Biochemist: The target is the plasmid pRiA4b Orf3-like domain-containing protein from Planctomycetota.

Target sequence: MSQAVFVLKVGLSGCEDIWRRIAVRGSQTLDDLHEAIFDAFDRYDEHLYSFYFPKPGSRGRARKRDGKEYTSSVMAEEESAFGEDDAPGNAEDTRMDSLGLKPRRKFHYLFDFGDEWWHDITVEQIDAPAERGKYPRILQKQGESPPQYPDSDEMDD

Starting minibinder: RRRRKRRKRGEDDPYAEEAEEIIKEVLDVKKEYSKYDEKLSKEDIDYLNEVRDKLIKMIEIYDEYILNFIIYDRLRRLEYKLDKFIKRLESQ

Here is the predicted structure of the unmutated complex.
Amino acid sequence: MSQAVFVLKVGLSGCEDIWRRIAVRGSQTLDDLHEAIFDAFDRYDEHLYSFYFPKPGSRGRARKRDGKEYTSSVMAEEESAFGEDDAPGNAEDTRMDSLGLKPRRKFHYLFDFGDEWWHDITVEQIDAPAERGKYPRILQKQGESPPQYPDSDEMDD
Amino acid sequence: RRRRKRRKRGEDDPYAEEAEEIIKEVLDVKKEYSKYDEKLSKEDIDYLNEVRDKLIKMIEIYDEYILNFIIYDRLRRLEYKLDKFIKRLESQ
């Protein structure tokens, strides 16, 4: 399993025509996946993030946060240190192969707690053969990345 | 918020110390009140909402002046979690 490759389709929520297909190794972490998504959507300013794994029966976008959460290490460590009842997991310590992922499993990625960029992720494969070269890697891109700050005036410089 | 300027990366944030104090207070009250197994008093609920109001005001400052965005992210996440926490306690 640690050498197995997971293939994930990462769609921008609400935008059927904007998505990325990403390959990641089972031994890599949710933080590695975050960085791959960050790069795949052409983002340049780092923000905090979370992954949410909804429970069976969860419905709708408002319920995306109901499942098990893994977040940026700074938030996970901060909330754990203060004894949060439902402290999130630390994405830097969570391997892809520890999540019990199966094909067609869906989960969510939230980037930027201010602007709240939501992504819907579908597991397509869990046992794809490893190829030589670097992982994670982008296998396919569909649609242009939106600007990270859609209301920004990029001509300020 | 409509007009993006380049967000500061934490190098010059005059509110950082105050924001950290508010973050600590939010985490402290969540820890303190997570141990309660009884319905909260009106005074307790008023105090929790006072802490939430401080957090909201700091978020508004950070949003208005486009300050350190990692601190901003922490403030926004904690506001969401504190709001959910208060609502959960009120429903007990």
């Amino acid at each position: 399993m640690s050498q197995a490759v997971f293939v994930l389709k990462v769609g921008l929520s609400g935008c059927e025509d904007i998505w990325r297909r990403i390959a990641v190794r089972g031994s890599q972490t949710l933080d590695d996946l975050h960085e791959a998504i960050f790069d795949a959507f052409d983002r340049y300013d780092e923000h905090l993030y979370s992954f949410y794994f909804p429970k069976p029966g969860s419905r709708g976008r408002a319920r995306k946060r109901d499942g098990k959460e893994y977040t940026s290490s700074v938030m996970a460590e901060e909330e754990s240190a203060f004894g949060e009842d439902d402290a999130p997991g630390n994405a830097e310590d969570t391997r892809m192969d520890s999540l019990g992922l199966k094909p067609r499993r869906k989960f969510h990625y939230l980037f930027d707690f201010g602007d709240e960029w939501w992504h819907d992720i579908t597991v397509e494969q869990i046992d794809a053969p490893a190829e030589r070269g670097k992982y994670p890697r982008i296998l396919q891109k569909q649609g242009e990345s939106p600007p990270q700050y859609p209301d920004s005036d990029e001509m300020d410089d | 918020r409509r007009r993006r300027k380049r967000r500061k990366r934490g190098e010059d944030d005059p509110y950082a110390e105050e924001a950290e104090e508010i973050i600590k207070e939010v985490l402290d009250v969540k820890k303190e009140y997570s141990k309660y197994d009884e319905k909260l008093s009106k005074e307790d609920i008023d105090y929790l909402n006072e802490v939430r109001d401080k957090l909201i005001k700091m978020i508004e400052i950070y949003d208005e002046y486009i300050l350190n965005f990692i601190i901003y992210d922490r403030l926004r996440r904690l506001e969401y979690k504190l709001d959910k926490f208060i609502k959960r306690l009120e429903s007990q």

Structural biologist: Every structure and outcome here is computed rather than measured.

Biochemist: How would you classify the binder mutant Arg4→Tyr/Asp73→Asn?

Structural biologist: As affinity-reducing, by prediction. Asp73, on the binder's third helix, hydrogen-bonds to the target's His47 and Leu48 backbone. Asn avoids a like charge near the target's Asp112 and bonds to its Phe113 backbone, but loses both original bonds. In the binder's N-terminal loop, Arg4 only grazes the target and Tyr finds no steady partner, so I suspect position 73 matters more.

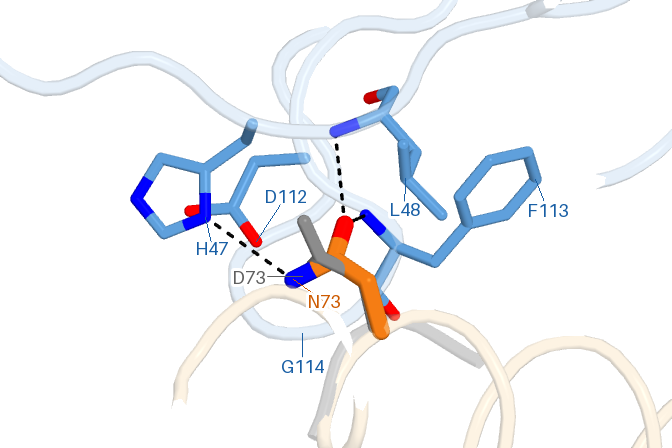
Asp73→Asn near the target's His47, Leu48 and Phe113, with the old side chain gray, the new one orange and target residues blue. In every panel, a dashed line is a polar contact in that particular model; the text goes by what most predictions agree on, which may be fewer bonds.

Biochemist: What is the expected effect of Arg4→Asn/Lys24→Asn?

Structural biologist: Essentially no effect on predicted binding, so the parent stays. Asn4 turns a glancing contact with the target's Ser152 into a hydrogen bond, to no evident benefit. On the binder's first helix, Asn24 rests against the target's Phe82 as Lys did.

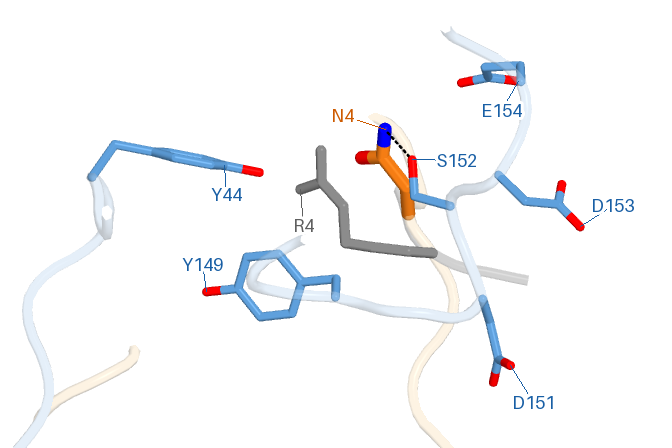
Arg4→Asn near the target's Tyr149, Asp151 and Ser152.

Biochemist: Following Arg77→His, how does the binder compare with the parent?

Structural biologist: It is predicted to bind better and becomes the parent. Arg77, on the third helix, forms salt bridges with the target's Glu69 and Glu79 and a hydrogen bond with its Ser50. His gives those up, but hydrogen-bonds to Glu69 and still lies against the target's Met75 and Phe113. The binder's Arg76 also gains a salt bridge to the target's Glu116. A compact polar ring may let the helix settle better.

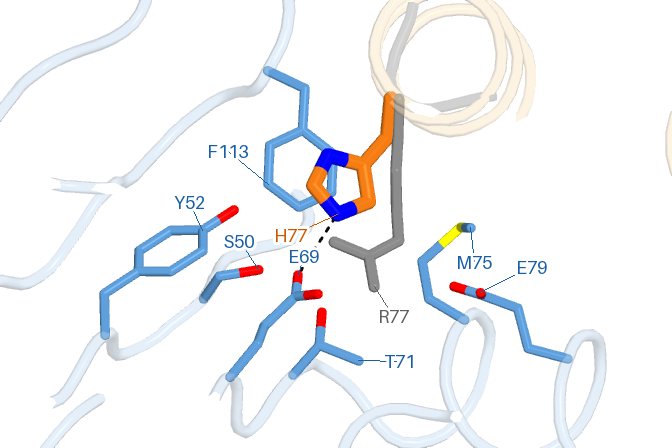
Arg77→His among the target's Ser50, Glu69, Met75, Glu79 and Phe113.

Biochemist: True or false: Arg9→Ala/Arg74→His would favor binding.

Structural biologist: False; it is predicted to disfavor binding. Neither residue at loop position 9 has a steady contact here. Arg74, on the third helix, reaches across the target's Val74 and Met75 and pairs with its Glu78. His manages only a hydrogen bond to Glu78, so the lost reach and charge are the likelier cause.

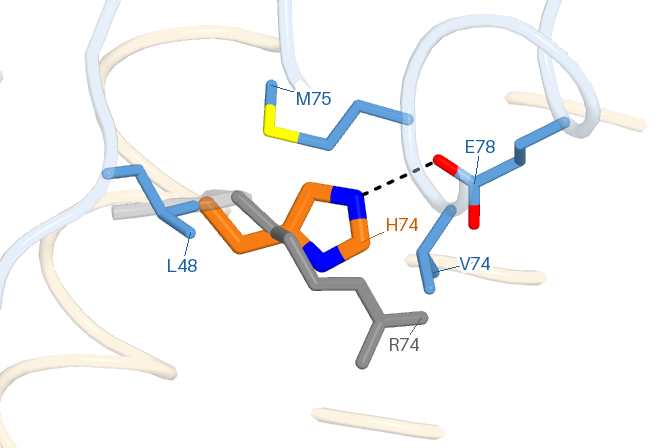
Arg74→His beside the target's Val74, Met75 and Glu78.

Biochemist: Which class does Leu27→Met/Asp73→Asn fall into?

Structural biologist: Strongly affinity-reducing in the model, and the binder shifts position. On the first helix, Met27 still meets the target's Glu78 but trades its Phe82 for Ala81. Asn73 loses all of aspartate's hydrogen bonds and touches only the target's Leu48. This echoes the earlier Asn73 mutant, though Met27 may share the blame.

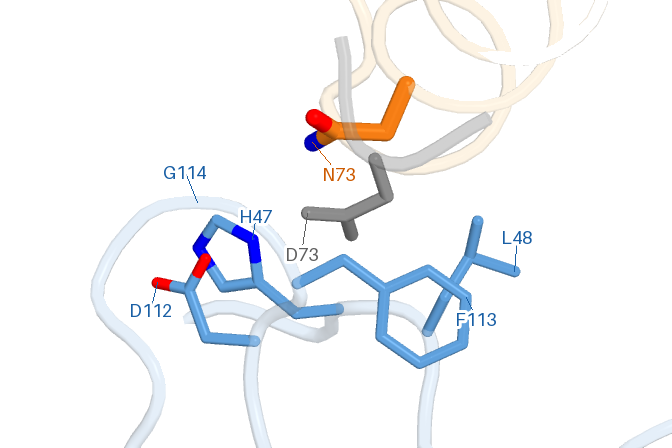
Asp73→Asn by the target's His47, Leu48, Asp112 and Phe113.

Biochemist: What should we expect from Lys30→Phe?

Structural biologist: It is expected to enhance binding, and we carry it forward. In the parent, this first-helix lysine merely brushes the target's Glu79. Phe lies against the target's Phe82, and pairing aromatic rings plausibly buries greasy surface. The binder's His77 also gains a hydrogen bond to Glu79.

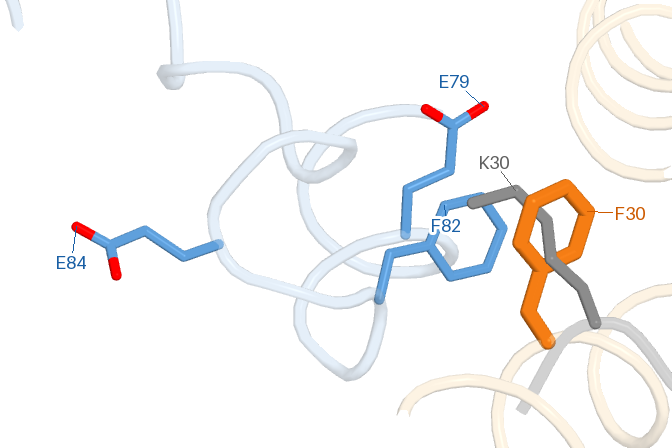
Lys30→Phe near the target's Glu79, Phe82 and Glu84.

Biochemist: How does Ser34→Ala compare with this parent?

Structural biologist: It is predicted to bind comparably, so we keep Ser. Either small side chain on the first helix just skims the target's Gly83, suggesting the hydroxyl contributes little.

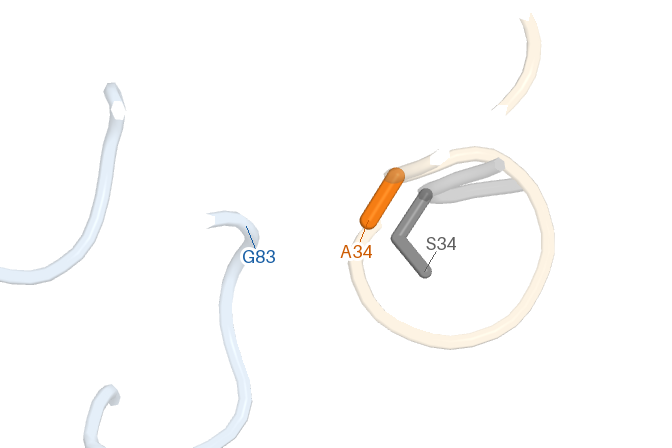
Ser34→Ala beside the target's Gly83.

Biochemist: True or false: Arg4→Pro would help binding.

Structural biologist: False; predicted binding is unaffected, and the parent stands. Arg4 only grazes the target's Tyr149 and Pro makes no lasting contact, so there seems little to lose.

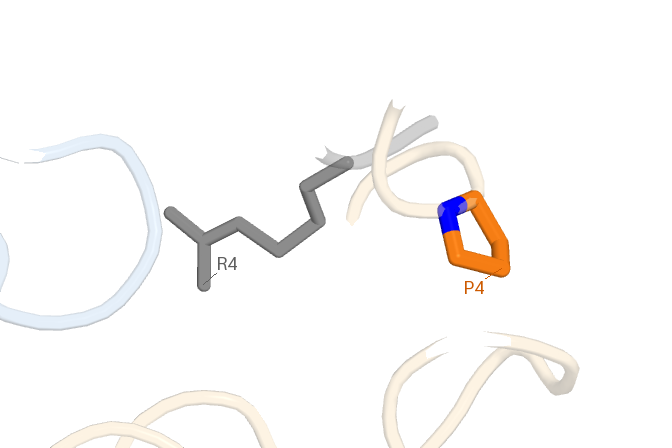
Arg4→Pro, with the old binder overlaid on the new pose and no target residue near enough to draw.

Biochemist: How would you classify Arg76→Val?

Structural biologist: Neutral by prediction, so Arg stays. From the third helix, Arg76 touches the target's Phe113, bonds to its Gly114 backbone and forms a salt bridge with its Glu116. Val keeps only the Phe113 contact. Those polar links may add little once the cost of shedding water is paid.

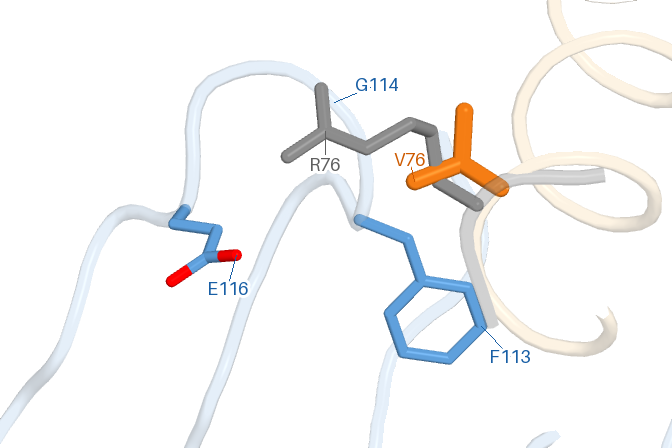
Arg76→Val near the target's Phe113, Gly114 and Glu116.

Biochemist: What is the expected effect of Arg4→Thr?

Structural biologist: No real change in predicted binding, and no new parent. Thr brushes the target's Tyr149 just as Arg does, consistent with a loosely engaged loop.

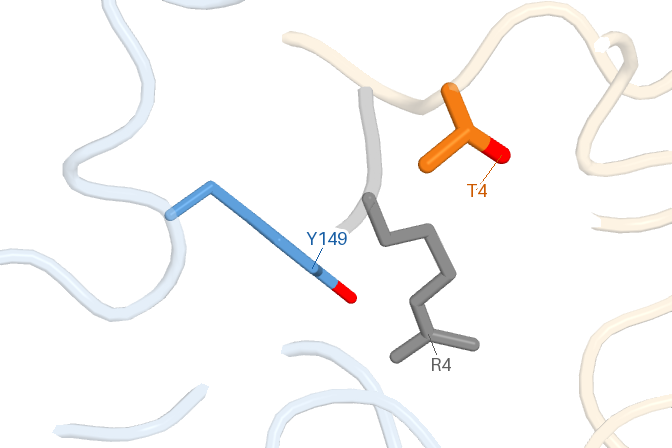
Arg4→Thr near the target's Tyr149, with the old binder overlaid on the new pose.

Biochemist: With His77→Tyr, how does the binder compare?

Structural biologist: It is predicted to bind worse than the parent. Tyr keeps the hydrogen bond to the target's Glu69 and the contacts with its Met75 and Phe113. However, the bond to the target's Glu79 disappears, as does the salt bridge from the binder's Lys81 to that glutamate. With Arg also behind His, this site seems to prefer a smaller side chain.

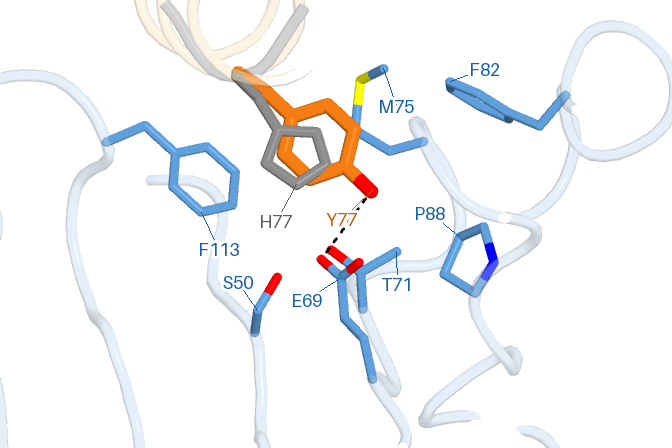
His77→Tyr among the target's Glu69, Met75 and Phe113.

Biochemist: True or false: Arg6→Lys/Phe69→Ala would favor binding.

Structural biologist: True, by prediction, and it becomes the parent. Arg6 only skims the target's Tyr149, whereas Lys settles against it and forms a salt bridge with the target's Asp45. On the third helix, Phe69 covers that Asp45 and the target's His47, while Ala hardly reaches His47. The binder's Arg1 now pairs with the target's Asp151, and its Arg4 bonds to the backbone of the target's Asp115 and Glu116. Removing the ring may make room for the basic loop, but the swaps cannot be credited separately.

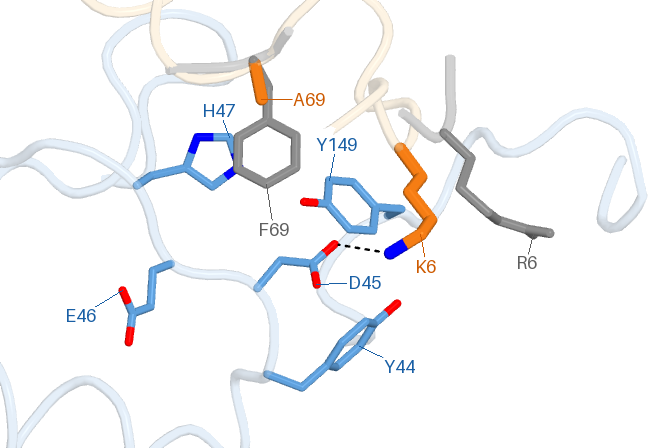
Arg6→Lys/Phe69→Ala near the target's Asp45, His47 and Tyr149.

Biochemist: Where would you class Tyr72→Arg/Asp73→Ile?

Structural biologist: As strongly affinity-reducing in the prediction. On the third helix, Tyr72 rests on the target's Gly114, while Arg finds no stable partner. Ile73 still touches the target's Leu48 and Phe113, but its side chain cannot replace aspartate's hydrogen bonds to His47 and the surrounding target backbone. The binder moves, and either swap could contribute.

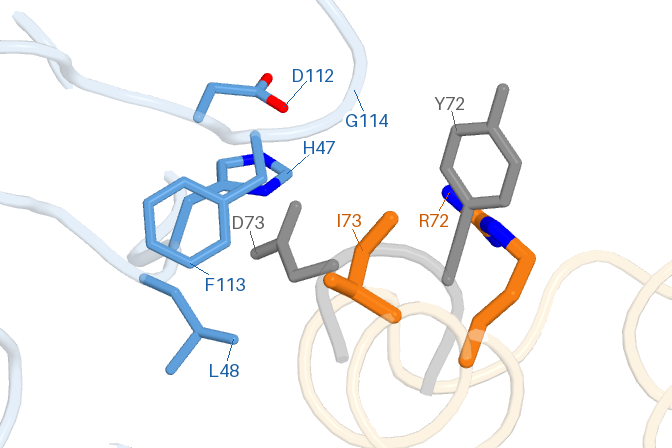
Tyr72→Arg/Asp73→Ile by the target's His47, Leu48, Phe113 and Gly114.

Biochemist: What do you expect of Tyr80→Asp?

Structural biologist: It is expected to diminish binding greatly. Tyr80, on the third helix, leans against the target's Arg65. Asp might seem a natural partner for arginine, yet it makes no steady contact. The binder shifts, and its Arg1 and Arg4 lose links to the target. Probably the broad ring provides support that a short acid cannot, especially against such an acidic target.

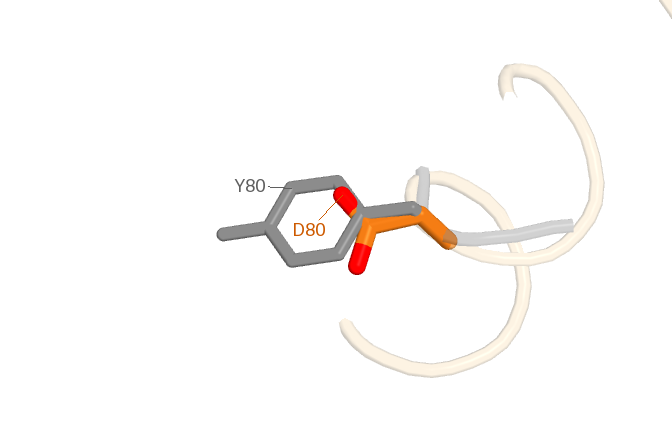
Tyr80→Asp, with the old binder overlaid on the new pose and no target residue within drawing range.

Biochemist: How does Ser34→Gln/Lys81→His compare with the parent?

Structural biologist: It is predicted to bind worse. Gln34 only skims the target's Ala81, Phe82 and Gly83. The binder's Lys81, on the third helix, forms salt bridges with the target's Glu69 and Glu79 and bonds to its Asp86 backbone. His offers just a hydrogen bond to Glu69 and contact with Phe82. Losing the positive charge is the likelier problem, though it is not isolated.

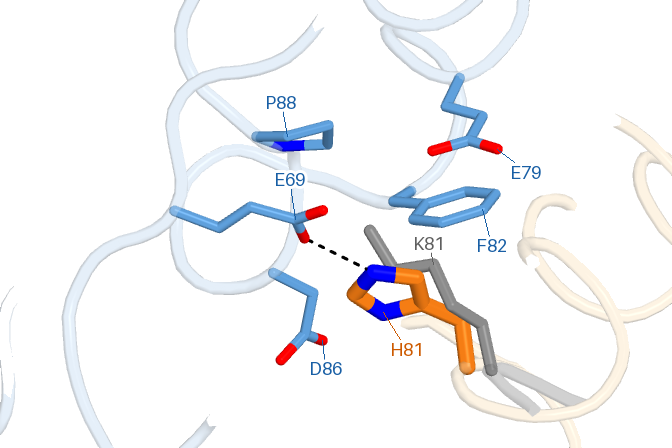
Lys81→His among the target's Glu69, Glu79, Phe82 and Asp86.

Biochemist: True or false: Leu78→Phe would favor binding.

Structural biologist: False; the model says it would disfavor binding. Leu78, on the third helix, nestles against the target's Met75 and Glu79. Phe keeps both and adds the target's Phe82, so local contacts don't explain the decline. The binder's Arg1 and Arg4 lose links, perhaps because the larger ring alters how the binder sits.

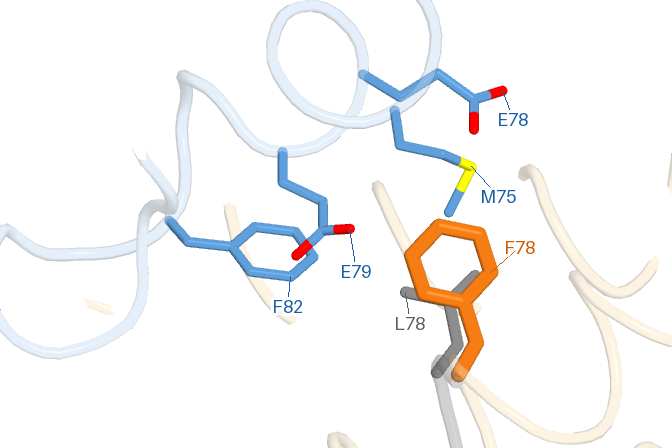
Leu78→Phe beside the target's Met75, Glu79 and Phe82.

Biochemist: How would you classify Arg9→Leu/Leu78→Ile?

Structural biologist: Affinity-reducing, as predicted. In this parent, Arg9 forms a salt bridge with the target's Asp45 and bonds to its Glu46 backbone, and Leu does neither. Ile78, branched nearer the backbone, scarcely reaches the target's Met75 and Glu79. Either loss could matter.

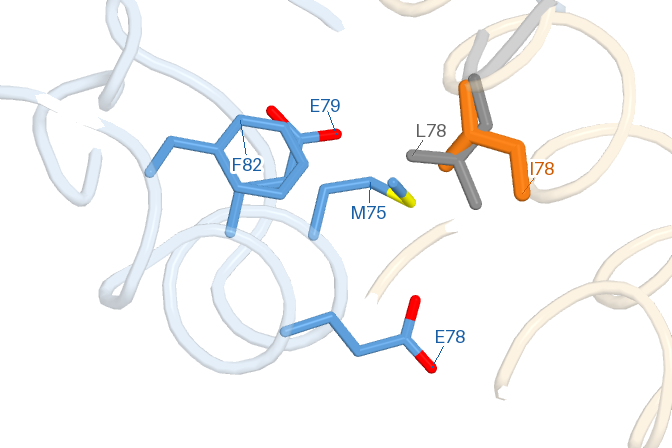
Leu78→Ile beside the target's Met75, Glu78 and Glu79.

Biochemist: What is the expected effect of Ala69→Thr/Arg76→Leu?

Structural biologist: It is expected to diminish binding. Thr69 makes firmer contact with the target's His47, while Leu76 keeps the target's Phe113 but loses its Gly114 and Glu116. Links from the binder's Arg1 and Arg4 also go. Val76 is tolerated in an earlier parent, so bulk at 69 may be disturbing the loop, but the pair leaves that open.

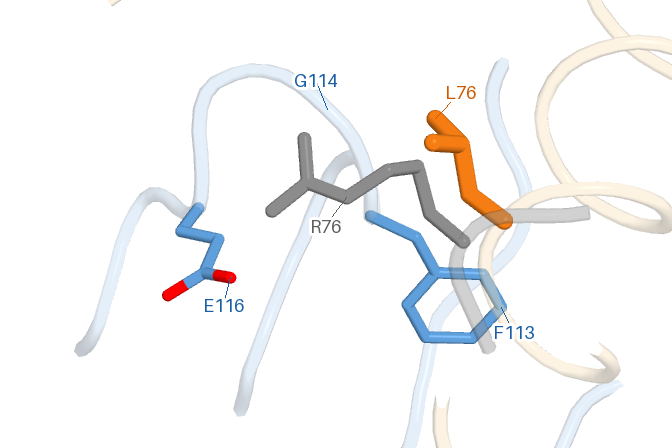
Arg76→Leu near the target's Phe113, Gly114 and Glu116.

Biochemist: Which design comes out best overall?

Structural biologist: The one carrying Arg6→Lys/Lys30→Phe/Phe69→Ala/Arg77→His. It is predicted to bind far better than the start, with a confidently modelled interface.

Its sequence: RRRRKKRKRGEDDPYAEEAEEIIKEVLDVFKEYSKYDEKLSKEDIDYLNEVRDKLIKMIEIYDEYILNAIIYDRLRHLEYKLDKFIKRLESQ

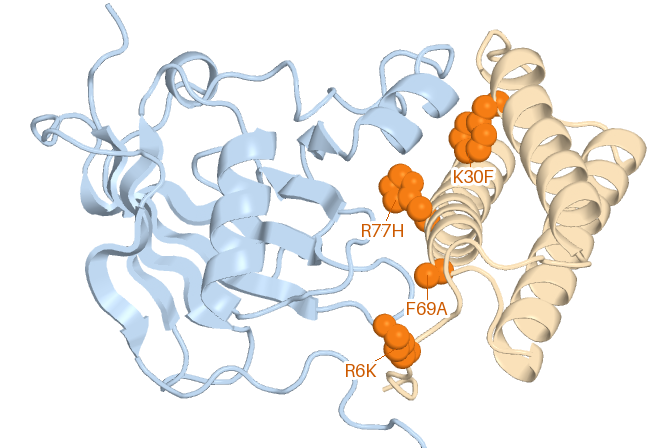
The whole final complex, with the target pale blue, the binder pale orange and side chains that differ from the start as orange spheres.

Biochemist: So what does this target want from a binder?

Structural biologist: The predictions favor an interface centered on the binder's third helix. There they favor Asp73 for hydrogen bonds to the target's His47 and nearby backbone, compact His77 between the target's Glu69 and Glu79, and positive Arg74 and Lys81 facing its glutamates. Leu78 suits the target's Met75, and aromatic Tyr80 its Arg65. On the first helix, hydrophobic Leu27 and Phe30 cover the target's Phe82. A basic N-terminal loop, with Lys6 accompanied by a small residue at 69, complements the target's Asp45, Asp151 and Asp153.

They disfavor an acid at binder position 80 and bulkier rings at 77 or 78. Replacing Asp73, Arg74 or Lys81 also looks risky, although that evidence comes only from paired swaps.